Researcher: How does a small protein hold a surface where charged arginines sit beside greasy leucines and exposed loop backbone? That is the problem at this site on a Methanopyri protein, a predicted epimerase related to ribulose-5-phosphate 4-epimerase.

The target is: MKVPSSSLAGLRRTVAELCKEVHRAGLTIGGSGNVSVRSGRYVAVSPSGFRLSDVRPRHVPIVDVEGREVLGTTKPTSELLMHLSLYREVGDGVVIHTHSPYLTALVHSGNRPPETEDLRRSVGEIVWVEYQPPGSERLAEAVAKVARKPMVAALERHGGLVVADRPEAALRLAEALEEAARLAVLRPHP

The starting 88-residue minibinder is: MKEKYSVDEIVDGVKVRAIQDGNTIRIKLGDTFYRIEVKDGKVKMFKKEKGKKLKELNKEEIRKNLNELVDYVEDYFDEIADLVELLD

The two are predicted to dock like this:
């Protein structure tokens, strides 16, 4: 990487690479999901209308913490309000919103993913957020009320949400959330 | 900034060439030419459209044109995005 990850160009590259990693990890099956990074007054966020595997640095808009355009003309994710509301509560960091297969199956069935020992040690409890319409101010307000860093949340009838200090940590939490969901689906039930 | 990078690509159907020559960046986007000079933390930007004379851009015009440039060059030439910080 030619520039530091905290520069504007670096933030765009970081988001683009994290988008590809989230896709490669199987966390966006179904074409949905979004990623952002905040550094100071800037938020670089994944674009709407793209599969995450197709996102390149030139596609990543930067907005300020109020959502005002700073750089790039590509439209931000439809979940921009949710990302911004989290950053207003937790400061700098990384947010990943997933639509991974096992977690999606659980939360659409009204079931909560279990806390594995690793998740408990890293974030404590998985936060459950009751259904709010995707892309809505109500969803943004709901996640803001429970926002913390690090955080792992399951969004009822929607997907997953993680907040962390760094991209690698956020990706690991998102993977851990999906694995917890996978273990719940694969366990024998009475 | 020292002379270091050049780009000659087609991005979304638009021919893009960029060269950094010391503190001067020159970009050709289709038939439009840009010269960007960075001095003492300040950005000067000049634009030449086909059939027009070279024009020095004001601050609002610089921001608008930097936004357009990053949508074409960022994958290959990442010296433009950070210039936006110098406008603030």
């Amino acid at each position: 990487m030619k520039v530091p990850s905290s520069s504007l160009a670096g933030l765009r590259r970081t988001v683009a690479e994290l988008c590809k990693e989230v896709h490669r990890a199987g966390l966006t099956i179904g074409g949905s999901g979004n990623v952002s990074v905040r550094s100071g007054r800037y938020v670089a966020v994944s674009p709407s209308g793209f599969r995450l595997s197709d996102v390149r640095p030139r596609h990543v808009p930067i907005v300020d913490v109020e959502g005002r355009e700073v750089l790039g003309t590509t439209k931000p994710t439809s979940e921009l309000l949710m990302h911004l509301s989290l950053y207003r509560e937790v400061g700098d960091g990384v947010v990943i919103h997933t639509h991974s297969p096992y977690l999606t199956a659980l939360v659409h069935s009204g079931n909560r993913p279990p806390e594995t020992e690793d998740l408990r040690r890293s974030v404590g409890e998985i936060v459950w957020v009751e259904y709010q319409p995707p892309g809505s101010e109500r969803l943004a307000e709901a996640v803001a009320k429970v926002a913390r860093k690090p955080m792992v949340a399951a969004l009822e009838r929607h997907g997953g949400l993680v907040v962390a200090d760094r991209p690698e940590a956020a990706l690991r939490l998102a993977e851990a959330l999906e694995e917890a969901a996978r273990l719940a689906v694969l366990r024998p039930h009475p | 900034m020292k002379e270091k990078y050049s780009v000659d690509e087609i991005v979304d159907g638009v021919k893009v060439r960029a060269i950094q020559d010391g503190n001067t960046i020159r970009i050709k986007l289709g038939d439009t030419f840009y010269r960007i000079e960075v001095k003492d933390g300040k950005v000067k930007m000049f634009k030449k459209e086909k059939g027009k004379k070279l024009k020095e851009l004001n601050k609002e015009e610089i921001r608008k044109n930097l936004n357009e440039l990053v949508d074409y060059v960022e994958d290959y030439f990442d010296e433009i995005a950070d210039l936006v910080e110098l406008l603030d």

Modeller: Every structure and binding outcome here is computed, not measured. Each mutant is compared with the reference, the best design so far.

Researcher: Take D78M with E85D, in the binder's second helix. D78 forms a salt bridge with target R13, and E85 rests against target L8 and Y42. Is the prediction stronger, weaker or unchanged?

Modeller: Weaker, and the mutant cannot be placed reliably on the target. Losing a charge pair or shortening a packing side chain could be responsible, but the edits cannot be separated.

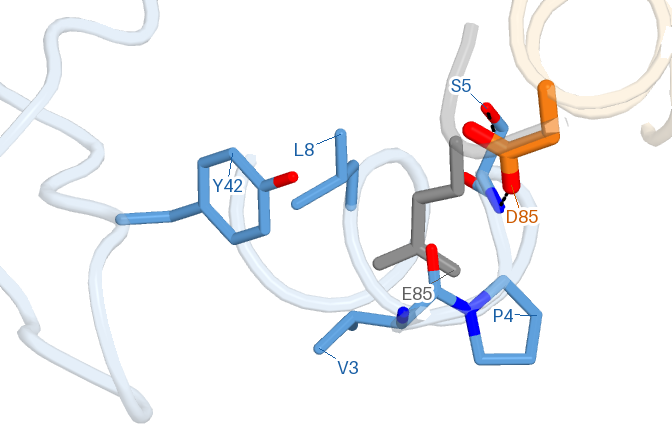
E85D near target L8 and Y42, with the old side chain gray, the new one orange and target residues blue. Each close-up shows one of several predicted models, with close polar atoms joined by dashes; the description keeps to bonds found in a majority of the models.

Researcher: Binder V84, in the same helix, grazes target L8, V70 and L71. Is V84L a gain, a loss or a wash?

Modeller: A predicted loss, with no dependable bound arrangement. Leucine may fit this spot poorly, though there are no contacts to confirm that.

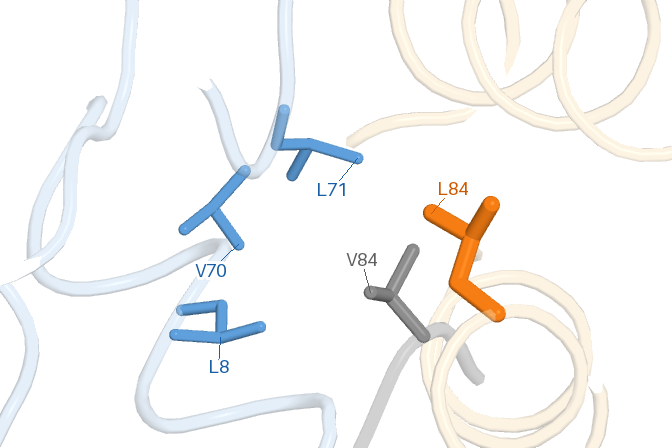
V84L beside target L8, V70 and L71.

Researcher: D71, in the binder's first helix, pairs with target R12 and both touches and hydrogen-bonds to target T73. What's the verdict on D71N?

Modeller: Favorable: much stronger predicted binding, so this becomes the reference. N71 gives up the salt bridge but keeps hydrogen bonds to T73's backbone and side chain, while binder E85 gains one to target Y42. A neutral amide probably suits this loop because it can donate as well as accept hydrogen bonds, and sheds water more easily than a carboxylate.

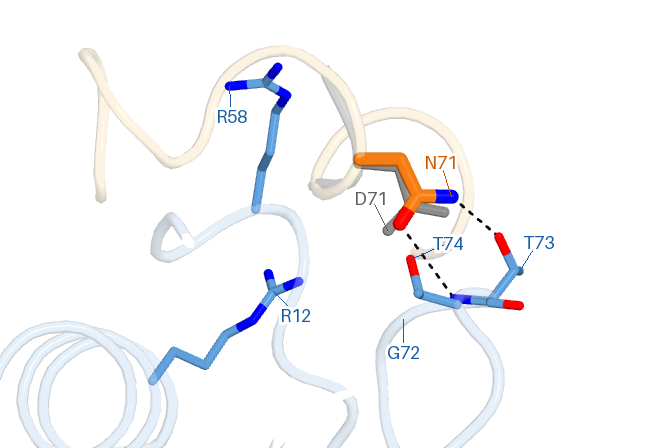
D71N with target R12, G72 and T73.

Researcher: Binder loop residue E74 pairs with target R12 and lies against P57 and R58. Binder E85 contacts target L8 and hydrogen-bonds to Y42. My colleague expects E74D with E85L to bind more poorly. Is that so?

Modeller: No, it is predicted to bind more strongly, and both edits carry forward. D74 keeps the R12 salt bridge and adds a backbone hydrogen bond to target R13. L85 sits against L8 and Y42 without the hydrogen bond. Leucine plausibly suits that nonpolar patch, but either edit could supply the gain.

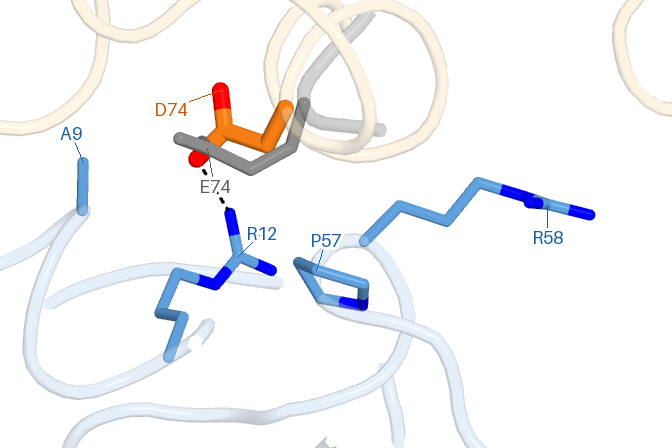
E74D among target A9, R12, P57 and R58.

Researcher: Binder D12, in a loop, pairs with target R58, and binder V84 now leans on target L71. Would D12N with V84E lose grip?

Modeller: Yes, the modelled grip loosens greatly. N12 has no lasting target contact, E84 lies against target L8 and L71, and binder D74 trades target R12 for R56. Placing a charge among leucines is a likely cost, and the lost R58 pairing may add to it.

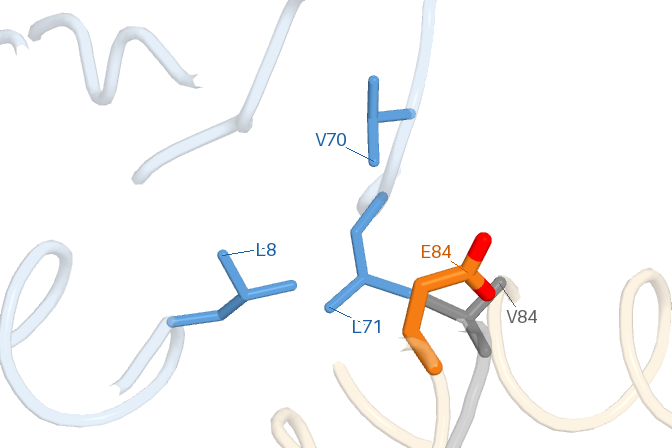
V84E beside target L8, V70 and L71.

Researcher: Binder loop residue D75 forms salt bridges with target R56 and R58 and hydrogen-bonds to R58's backbone. Where does D75P fall: stronger, weaker or no change?

Modeller: Far weaker in the prediction, with no trustworthy placement. Proline removes the charge and restricts the backbone, and either could undo those interactions.

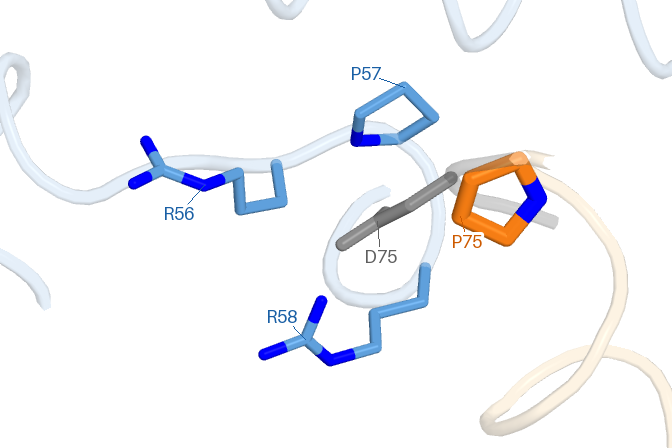
D75P near target R56, P57 and R58.

Researcher: Binder D78 now touches target A9 as well as pairing with R13. A quick check on D78K: gain, loss or wash?

Modeller: A large predicted loss. K78 still touches R13, but the salt bridge is gone, as are binder D74's backbone bond to R13 and binder V84's contact with target L71. Setting a positive charge beside arginine probably turns attraction into repulsion.

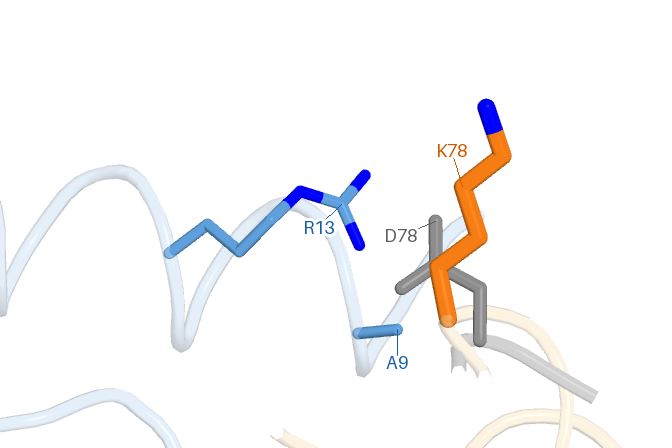
D78K with target A9 and R13.

Researcher: N67, in the binder's first helix, hydrogen-bonds to the backbone of target G72, while binder D78 meets target A9 and R13. What's the verdict on N67I with D78Q?

Modeller: Unfavorable: weaker predicted binding. I67 rests on target L71, and its side chain cannot hydrogen-bond. Q78 leaves R13, bonding to target R12 and touching P57 and R58, and nearby salt bridges rearrange. The new contacts apparently fail to repay the old, though neither edit can be blamed alone.

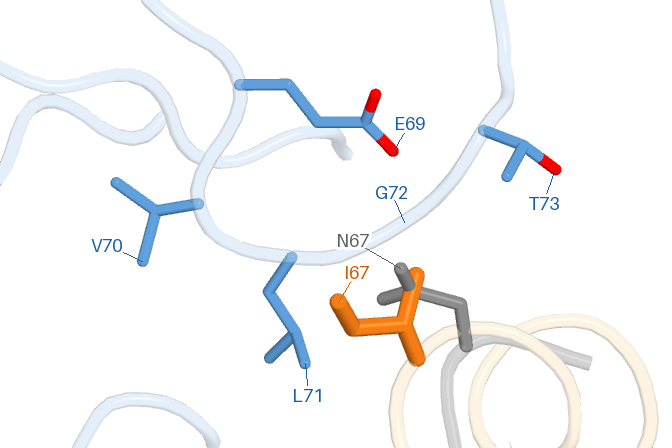
N67I by target L71, G72 and T73.

Researcher: V11, on the binder's first strand, touches target R58. A81, in its second helix, sits against target L8 and A9. Is my colleague justified in expecting poorer binding from V11E with A81I?

Modeller: Yes, predicted binding is much poorer. E11 gains a salt bridge to R58 and I81 still meets L8 and A9, but binder V70 and D74 both lose contact with target R12. The bulkier isoleucine might wedge the helix away, or the new acid might pull the charge network out of place.

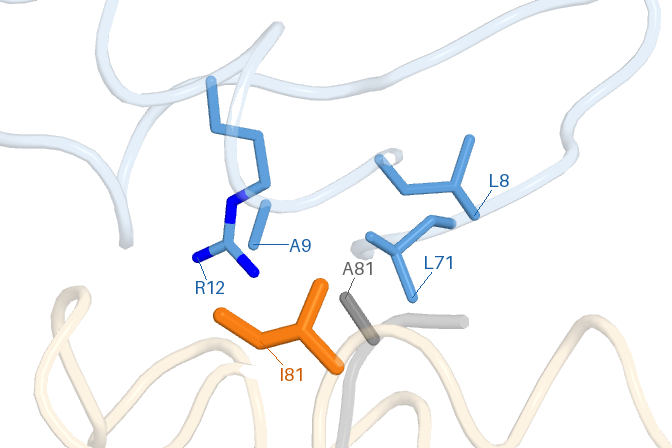
A81I among target L8, A9, R12 and L71.

Researcher: D78G removes the binder side chain that touches target A9 and pairs with R13. Would that mutant lose grip?

Modeller: Yes, its predicted grip loosens. G78 only brushes A9, and binder D74 loses its backbone bond to R13, although binder D82 gains a hydrogen bond to target S7. Every replacement at position 78 gives up the R13 salt bridge, which suggests the charge matters. Glycine may also destabilize the helix.

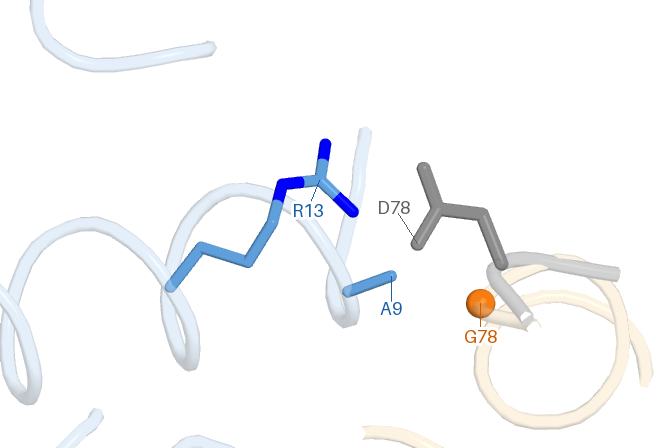
D78G with target A9 and R13.

Researcher: D75I replaces the binder aspartate that engages target R56 and R58. Which bin: stronger, weaker or unchanged?

Modeller: Much weaker, as computed, and no convincing complex emerges. Since isoleucine fares like proline, losing the carboxylate is a likelier shared explanation than proline's rigidity.

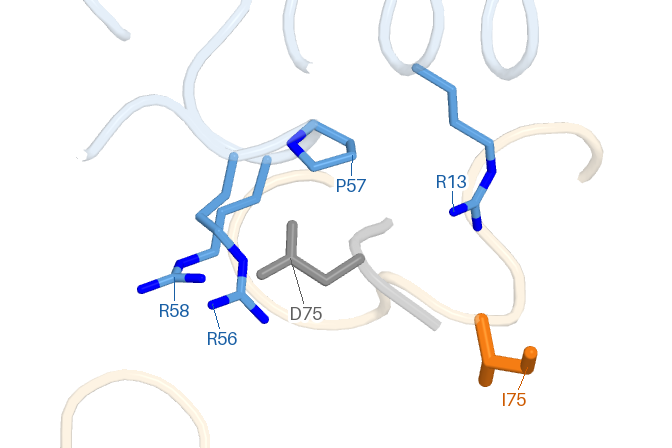
D75I laid onto the reference's pose, near target R13, R56, P57 and R58.

Researcher: In the binder's loops, Y5 makes no lasting target contact and Y76 only skims target R13 and R56. Is Y5K with Y76P a gain, a loss or a wash?

Modeller: A predicted gain, and both edits join the reference. Neither new residue holds the target steadily. Binder D74 moves from target R12 to R56 and P57, and binder D12 loses its salt bridge to target R58. Proline may favor a useful loop shape, but similar shifts appear in weaker mutants, so the contacts do not explain the gain or say which edit supplies it.

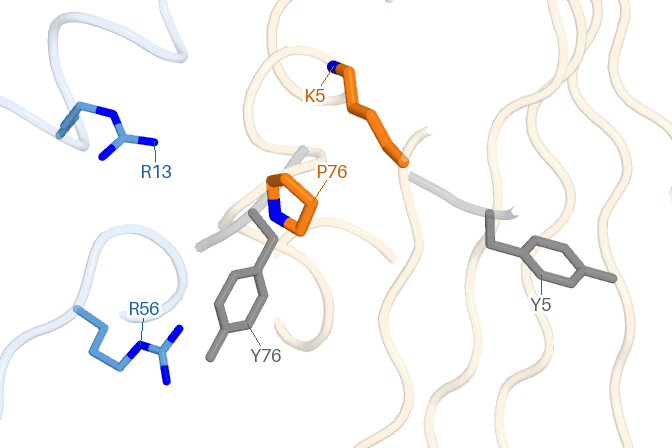
Y76P and Y5K, with target R13 and R56.

Researcher: Binder N71 hydrogen-bonds to target T73. D82, in the binder's second helix, touches target S7 and bonds to the backbone of L8 and A9. What's the verdict on N71Y with D82L?

Modeller: Unfavorable: far weaker predicted binding, and the binder shifts position. Y71 now meets target R58 and H59, while L82 just reaches target P4. Both original sets of hydrogen bonds vanish, which probably accounts for the loss, in unknown shares.

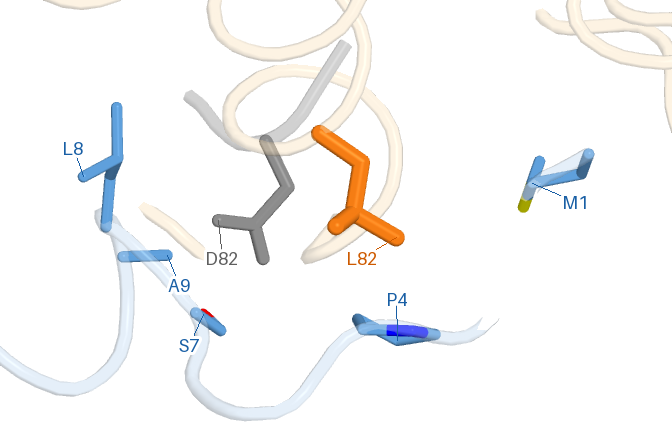
D82L near target P4, S7, L8 and A9.

Researcher: In the binder's first helix, N67 bonds to target G72's backbone, and V70 lies against target R12 and L71, with a backbone bond to R12. Would N67T with V70W lose grip?

Modeller: Yes, the computed grip loosens sharply. W70 keeps those contacts and adds target L8, I62 and G72. However, T67 swaps the G72 bond for contact with L71, and binder A81 leaves target A9. Tryptophan may prop the interface open despite touching more of it, or the missing hydrogen bond may matter more.

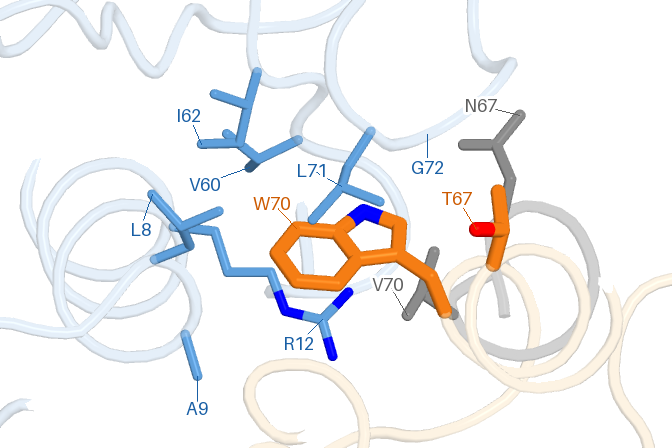
V70W and N67T among target L8, R12, I62, L71 and G72.

Researcher: D82F replaces the binder aspartate that touches target S7 and bonds to the L8 and A9 backbone. Stronger, weaker or no change?

Modeller: Far weaker by prediction, without a reliable bound position. Aspartate probably caps the exposed backbone NH groups at the start of the target helix, which neither phenylalanine nor leucine can do.

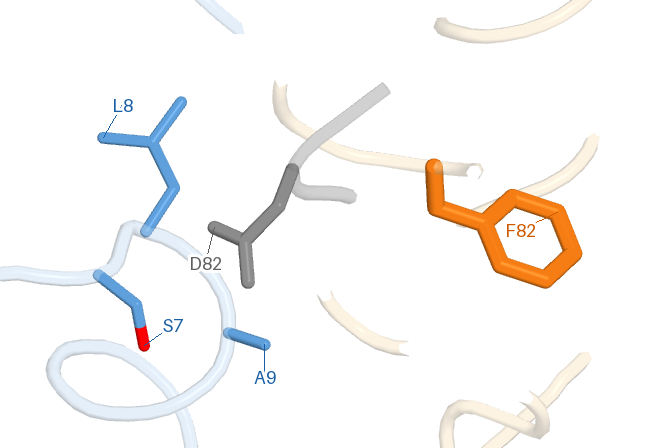
D82F laid onto the reference's pose, by target S7, L8 and A9.

Researcher: Which design comes out best overall?

Modeller: The one carrying Y5K, D71N, E74D, Y76P and E85L. It has a confidently modelled interface and is predicted to bind far better than the start.

Its sequence is: MKEKKSVDEIVDGVKVRAIQDGNTIRIKLGDTFYRIEVKDGKVKMFKKEKGKKLKELNKEEIRKNLNELVNYVDDPFDEIADLVLLLD

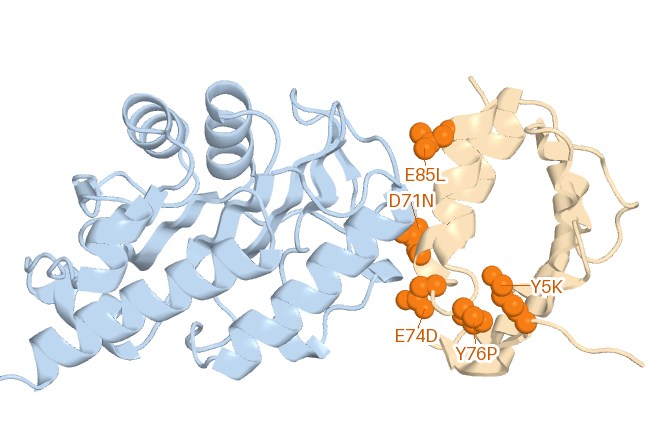
The whole final complex, with the target pale blue, the binder pale orange and side chains that differ from the start as orange spheres.

Researcher: So what does this target want from a binder?

Modeller: The predictions favor acids in specific places: binder D78 against target R13, binder D82 at the backbone of target L8 and A9, and binder D74 at target R56 and R58. Binder D75 holds those two arginines in earlier references, where replacing it is very costly. Along the target's loop, the predictions prefer neutral amides, clearly binder N71 at target T73 and less certainly binder N67 at target G72.

Nonpolar contacts complete the interface, with binder L85 on target L8 and Y42, and the compact binder residues V11, V70, A81 and V84 elsewhere. The predictions argue against a positive charge facing R13, hydrophobic replacements for the polar anchors, and enlarging V84. They also caution against extra bulk at binder positions 70 and 81, though that evidence comes only from paired edits.